Minibinder design against a DUF6898 domain-containing protein

The target is a DUF6898 domain-containing protein from Alphaproteobacteria.

Target sequence: MKEVILEFIVHGSYVKVSAVDPVSGTEVSIVGDRKAEQSYLESVATKKLAMVLKKNAQVRGHGFSSDSC

Starting minibinder: SEEEDLEYLIRLLTRVDLMMMEAEENGTSSPDRKPEIRPVMEEIIRRARELNDPETIPLREFVRDYYYFYYDFFGGELLN

The predicted pose of the binder on its target:
């Protein structure tokens, strides 16, 4: 996975971090403490996206349709 | 306090994310982890149902989508 688009949205004391794979359009989100290190939150979101991309490749097997969750 | 309750809910959500990713990385796909994850997920859902302020409504919606994401990811077996 070469490139991931990350978005941070702060909601008071927590932050929502979204990670998108621009090739497939797959999106995942996590929430974290606003005070957590940004690099930590990025790594969690990126790892969750990688997990989803791996699962999608196993289930679909035919290489089309992205899942946006 | 409400702020402390919110922080705890965030920690529970992070804990479940980490547990799920660890299980998938180890190749278990979490059937062996359901007994440990289930009570945490049930508490997350219970706490989210009490979020009614405009500031926390997005988190309640996130928890709903979060539950269905993991339920679907594990083929409908997360809480069975």
């Amino acid at each position: 996975m070469k490139e991931v688009i990350l978005e941070f949205i702060v909601h008071g004391s927590y932050v929502k971090v979204s990670a998108v794979d621009p090739v497939s359009g797959t999106e995942v989100s996590i929430v974290g403490d606003r005070k957590a290190e940004q690099s930590y939150l990025e790594s969690v979101a990126t790892k969750k996206l990688a997990m989803v991309l791996k699962k999608n490749a196993q289930v679909r097997g035919h290489g089309f349709s992205s899942d946006s969750c | 306090s409400e702020e402390e309750d919110l922080e705890y809910l965030i920690r529970l959500l992070t804990r479940v994310d980490l547990m799920m990713m660890e299980a998938e990385e180890n190749g278990t796909s979490s059937p062996d982890r359901k007994p440990e994850i289930r009570p945490v997920m049930e508490e997350i859902i219970r706490r989210a149902r009490e979020l009614n302020d405009p500031e926390t409504i997005p988190l309640r919606e996130f928890v709903r989508d979060y539950y269905y994401f993991y339920y679907d990811f594990f083929g409908g077996e997360l809480l069975n």

All structures and binding outcomes here are computer predictions, not measurements.

The first candidate is Phe69Tyr, in the binder's third helix, where the phenylalanine rests against the target's Lys48, Val52 and Cys69. For this variant, the predicted strength of binding shrinks. The tyrosine lies on target Met51 and Val52, leaving Lys48 and Cys69. Its added hydroxyl may sit poorly on this largely nonpolar patch. The starting design remains the incumbent, the best so far.

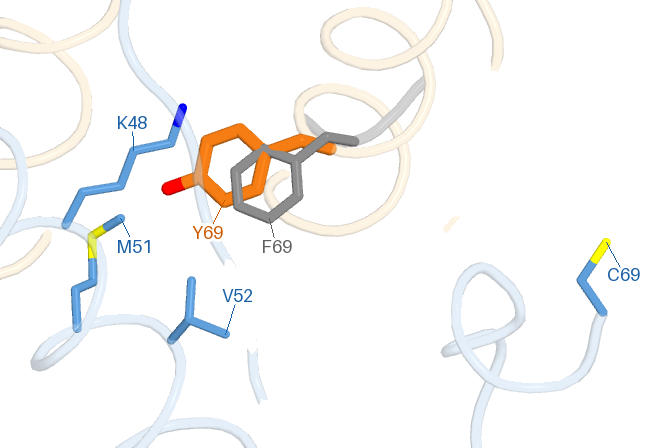
Phe69Tyr with the old side chain in gray, the new one in orange, and target Lys48, Met51, Val52 and Cys69 in blue. These views use one predicted model apiece and draw its polar contacts as dashes; the text counts only contacts that most of the models share.

Phe62Tyr/Phe73Asp changes two more rings on the third helix. Phe62 covers the target's strand residues Lys16, Ser29, Ile30 and Val31, while Phe73 leans on its helical Met51 and Lys55. The prediction: a much worse binder. Tyr62 keeps all but Lys16, whereas Asp73 finds no lasting partner, and the binder's Phe69 slips off Lys48. Replacing a ring on methionine with a small charged group is a plausible cause, though the pair does not isolate it.

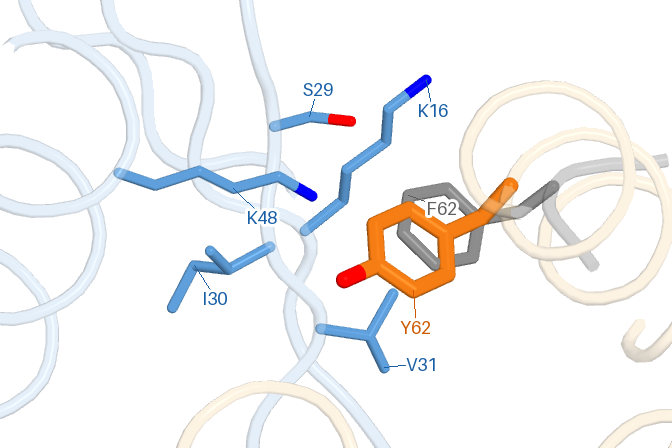
Phe62Tyr near target Lys16, Ser29, Ile30 and Val31.

Asp17Phe replaces a first-helix residue that forms a salt bridge with target Lys48. In short, modelled binding is far worse. The ring spreads over target Val44, Lys47, Lys48 and Met51, but the bridge is gone, as are the binder's hydrogen bond from Thr14 to the Val31 backbone and its salt bridge from Glu25 to Lys47. Extra nonpolar contact apparently cannot replace these polar links.

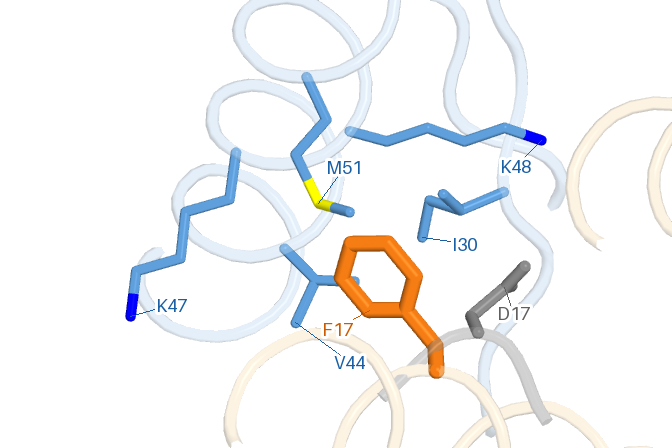
Asp17Phe with target Val44, Lys47, Lys48 and Met51.

Met21Phe lies a turn further along, where the methionine contacts target Lys47, Lys48 and Met51. Binding is expected to weaken with this mutation. The phenylalanine keeps those partners and adds Val44, so the contacts do not explain the decline. A broad, rigid ring may simply fit less comfortably against the target's helix.

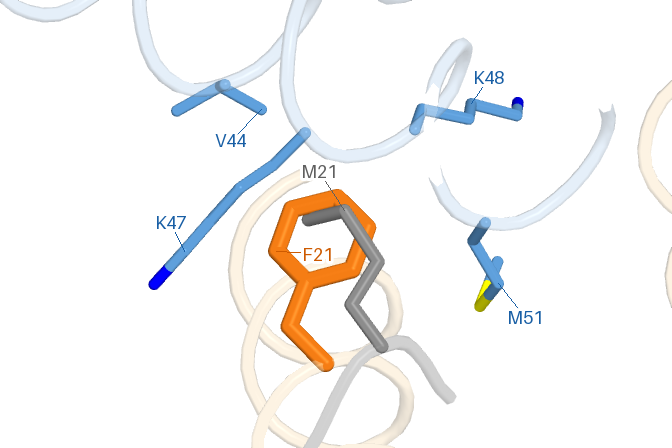
Met21Phe beside target Val44, Lys47, Lys48 and Met51.

Asp17Pro also replaces the aspartate paired with target Lys48. The modelled result: a far poorer binder. No reliable bound arrangement emerges. Proline cannot form the salt bridge and, lacking a backbone NH, probably distorts the first helix as well.

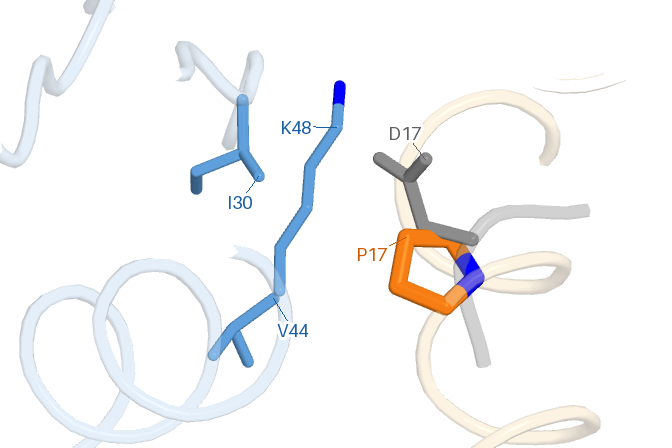
Asp17Pro with target Ile30, Val44 and Lys48.

Met21Ile puts a branched side chain in place of the methionine on target Lys47, Lys48 and Met51. In a word, the prediction is better. Ile21 contacts Val44 and both lysines, whose stems offer nonpolar surface. The binder's Leu18 now reaches Val44 and its Met20 takes over Met51, although Leu59 loses Val31. The compact isoleucine seems to let its neighbors settle against the target's helix. This candidate becomes the incumbent.

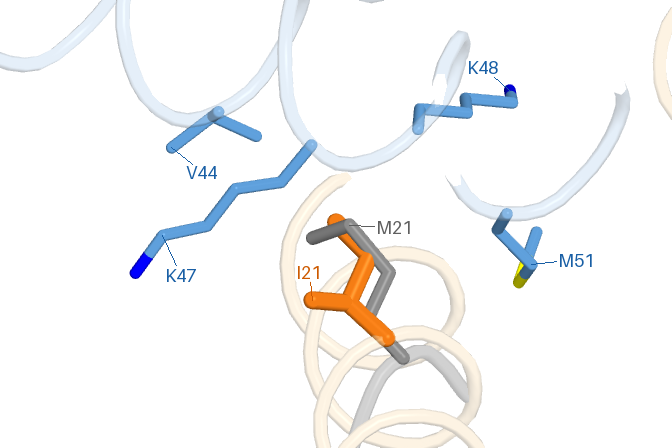
Met21Ile among target Val44, Lys47, Lys48 and Met51.

Ile10Val/Phe62Tyr alters two residues facing the target's strands. In the starting model, Ile10 touches Tyr14, Val31 and Gly32, and Phe62 touches Lys16 and Ser29 through Val31. For this variant, computed binding strength grows. Val10 keeps the same partners, and the binder's Leu6 joins it on Tyr14. Tyr62 lies against Lys16, Val31 and Cys69 and hydrogen-bonds to the Ser29 backbone, plausibly helping because strand backbone offers polar partners beside nonpolar side chains. Neither mutation can be credited alone, but tyrosine is evidently tolerated here, which casts further suspicion on Phe73Asp. Both mutations are carried forward.

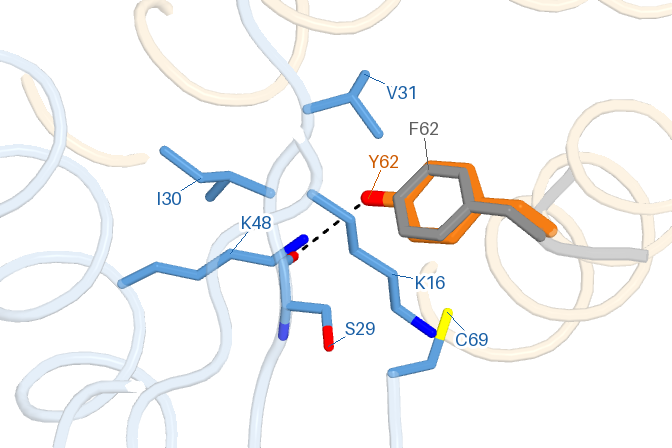
Phe62Tyr with target Lys16, Ser29, Val31 and Cys69.

Ile21Thr/Glu24Ala returns to the first helix. In the incumbent, Ile21 rests on target Lys47 and Lys48, and Glu24 lies along Lys54 in a salt bridge. The forecast: a worse binder. Thr21 still meets both lysines and Ala24 touches Met51, but the bridge disappears, and the binder's Leu6 loses Tyr14 while Tyr62 and Asp65 lose Cys69. Either the smaller, more polar threonine or the missing glutamate could be responsible.

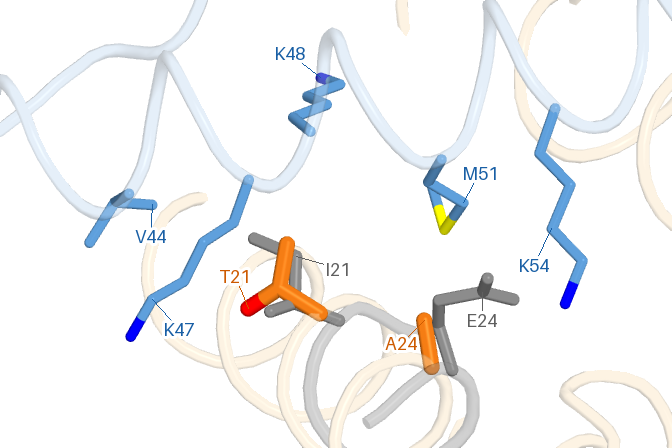
Ile21Thr/Glu24Ala facing target Lys47, Lys48, Met51 and Lys54.

Leu13Asn/Asp65Phe changes a first-helix leucine that sits on target Val31 and a third-helix aspartate next to target Cys69. Summed up, predicted binding is much worse. The model cannot place this binder with confidence. A polar amide against valine, a bulky ring replacing a small acid, or both could be to blame.

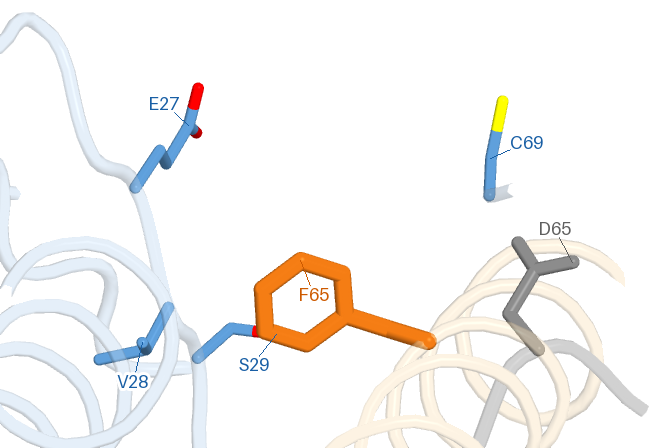
Asp65Phe near target Glu27, Val28, Ser29 and Cys69.

Leu6Ile/Glu24Ser acts at both ends of the first helix, where Leu6 touches target Tyr14 and Glu24 pairs with target Lys54. With these mutations, expected binding strength rises. Ile6 stays on Tyr14, while Ser24 nestles against Met51 and makes a hydrogen bond with Lys54 that involves backbone. The salt bridge is therefore dispensable in this setting, and a small polar residue may allow a closer approach, though the two contributions are not separated. This is the new incumbent.

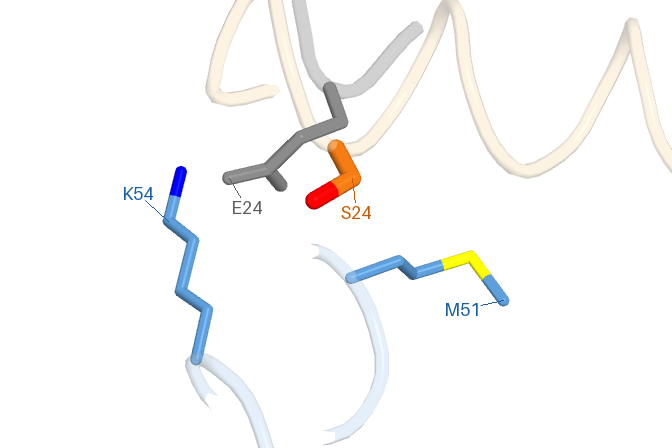
Glu24Ser beside target Met51 and Lys54.

Arg60Lys swaps a third-helix residue that has no persistent contact with the target. The computed result: essentially no change in binding. The lysine makes no lasting contact either, and preserving the charge away from the interface probably alters little. The incumbent keeps Arg60.

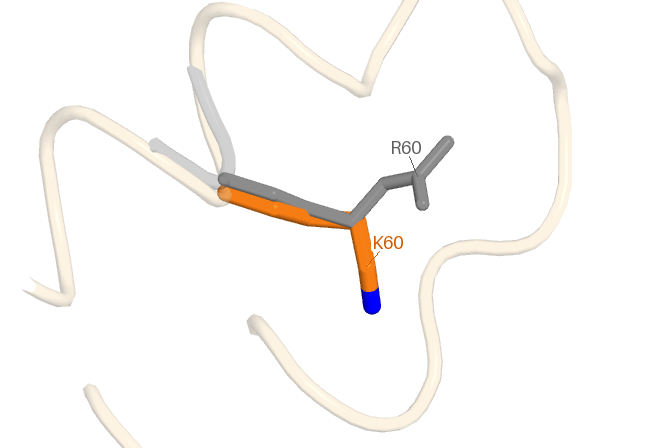
Arg60Lys, with no target residue close enough to show.

Thr28Ser/Leu78Val shortens two binder loop residues, neither of which holds on to the target. In a word, the modelled outcome is worse. Their replacements also stay clear of it, so the contacts offer no explanation. An indirect effect on the binder's own shape is possible.

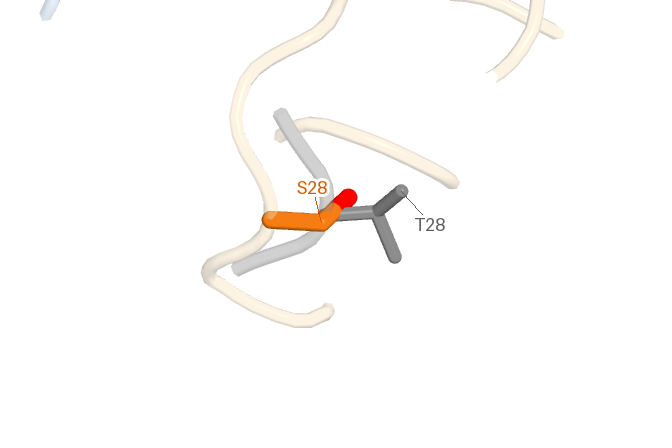
Thr28Ser, with no target residue near enough to draw.

Tyr70Val removes a third-helix ring that only grazes target Lys48 and Met51. For this variant, the predicted strength of binding persists at about the same level. The valine has no regular target partner, suggesting that the ring's glancing contact contributes little. The incumbent is retained.

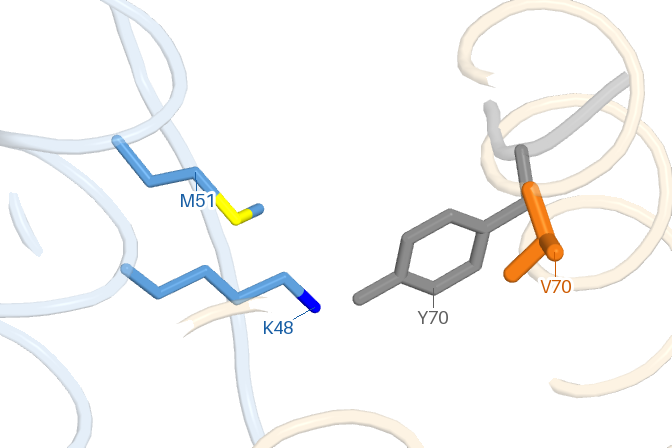
Tyr70Val near target Lys48 and Met51.

Asp17Asn/Ile21Leu changes the aspartate that lies against and salt-bridges target Lys48, along with the isoleucine on Lys47 and Lys48. The prediction: a much weaker binder. Asn17 touches Val44, and Leu21 touches Val44, Lys47 and Met51, so both abandon Lys48. The binder's Thr14 loses its hydrogen bond to Val31, and Leu18 and Met20 lose Val44 and Met51. New contacts, including a bridge from binder Asp72 to Lys55, do not compensate. Losing the charge at 17 would fit the earlier results, but leucine may share the blame.

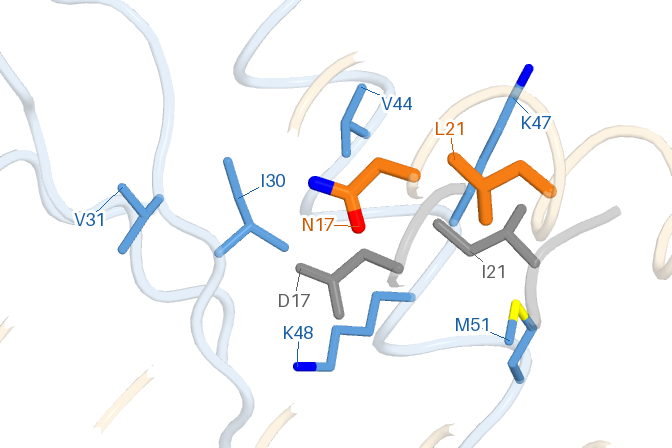
Asp17Asn/Ile21Leu with target Val31, Val44, Lys47, Lys48 and Met51.

Ile21Ala cuts the side chain resting on target Lys47 and Lys48 down to a methyl group. Put briefly, computed binding is far worse. Alanine reaches only Lys47, and farther off the binder's Ile6 leaves Tyr14 and Pro58 leaves His11. Position 21 seems to need enough bulk to seat the whole binder.

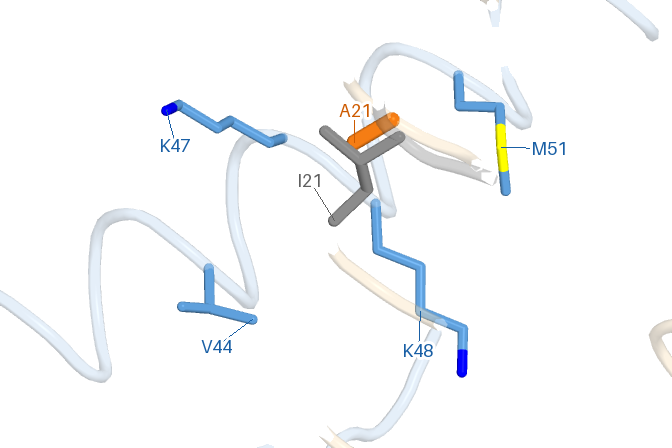
Ile21Ala opposite target Val44, Lys47, Lys48 and Met51.

Tyr66Asn replaces a third-helix ring that just brushes target Lys48. Modelled binding strength falls for this variant. The asparagine gains a hydrogen bond to Lys48, so the contacts alone do not account for the loss. The ring may support neighboring binder side chains, or the amide may compete with Asp17 for the lysine.

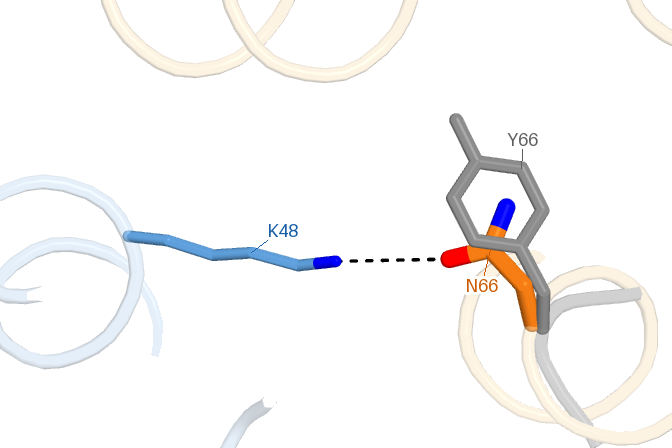
Tyr66Asn next to target Lys48.

Asp17Lys/Phe73Leu reverses the charge facing target Lys48 and replaces the phenylalanine that contacts target Met51 and Lys55, with a backbone hydrogen bond to the latter. The expected result: a far worse binder. The model finds no dependable way to dock it. Repulsion between the two lysines is a likely cause, although the effect of Leu73 cannot be separated out.

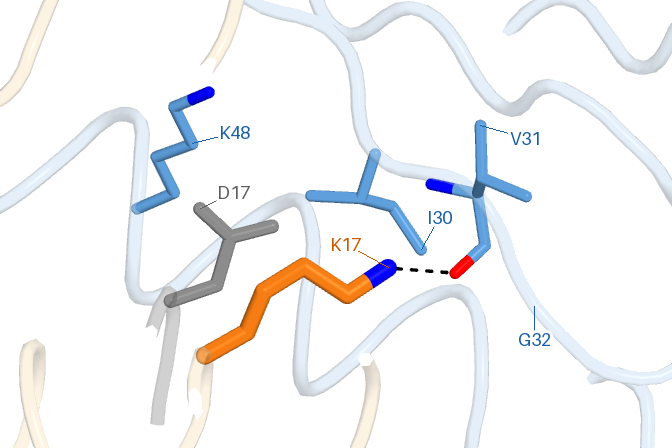
Asp17Lys with target Ile30, Val31, Gly32 and Lys48.

Ile21Leu/Ser24Ala changes the isoleucine on target Lys47 and Lys48 and the serine that touches Met51 and hydrogen-bonds with Lys54. In short, the prediction is much worse. Leu21 keeps both lysines and adds Met51, and binder Asp72 gains a backbone hydrogen bond with Lys55. However, Ala24 retains only Met51, and the binder's Leu18 comes off Val44. Leucine's different branching, the loss of the serine, or both may loosen the fit.

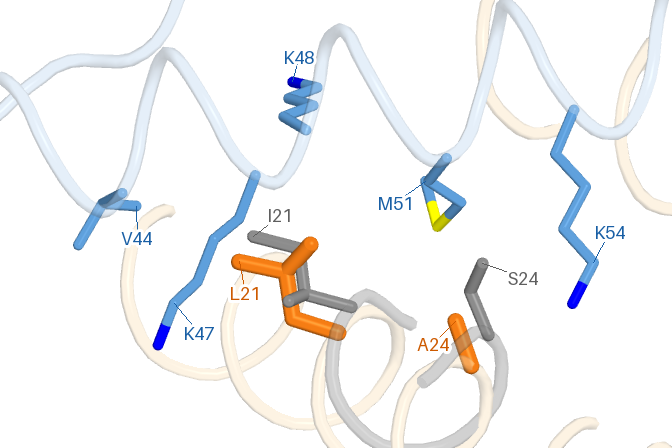
Ile21Leu/Ser24Ala with target Val44, Lys47, Lys48, Met51 and Lys54.

The best design overall is the last incumbent, Leu6Ile/Ile10Val/Met21Ile/Glu24Ser/Phe62Tyr. It is predicted to bind far better than the starting design, with a confidently modelled interface.

Final sequence: SEEEDIEYLVRLLTRVDLMMIEASENGTSSPDRKPEIRPVMEEIIRRARELNDPETIPLREYVRDYYYFYYDFFGGELLN

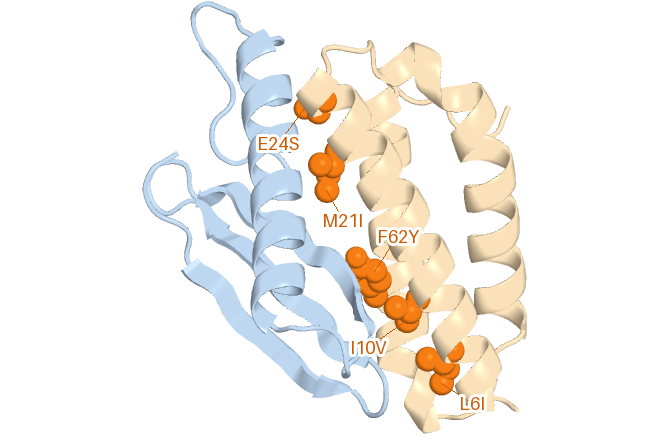
The final complex, with the target in pale blue, the binder in pale orange and the side chains that differ from the start as orange spheres.

Against the target's helix, the predictions favor an acidic residue at binder position 17, paired with Lys48. Every candidate that replaces this aspartate fares far worse. Position 21 prefers isoleucine, a compact, branched, nonpolar side chain on the stems of Lys47 and Lys48, flanked by Leu18 on Val44 and Met20 on Met51. Methionine, phenylalanine and especially alanine do less well there, while threonine and leucine appear only in unsuccessful pairs. Serine suits position 24, beside Met51 and Lys54. The binder's Phe69 and Phe73 cover the patch formed by Lys48, Met51, Val52 and Lys55, and are best left as phenylalanine.

Against the target's strands, the favored design places aliphatic residues at binder positions 6, 10 and 13, over Tyr14, Val31 and Gly32, with Pro58 on His11 and Leu59 on Tyr14. Hydrogen bonds run from the binder's Thr14 and Tyr62 to the target's backbone at Val31 and Ser29. The gains involving positions 6, 10, 24 and 62 come from pairs, so their individual worth is uncertain.

The predictions argue against neutralizing or reversing the charge at 17, putting proline there, making the nonpolar contact positions polar, and swapping Tyr66 for asparagine. Lysine at 60 and valine at 70 are tolerated, but distance from the target does not guarantee that a mutation is harmless, and added contacts alone do not guarantee better predicted binding.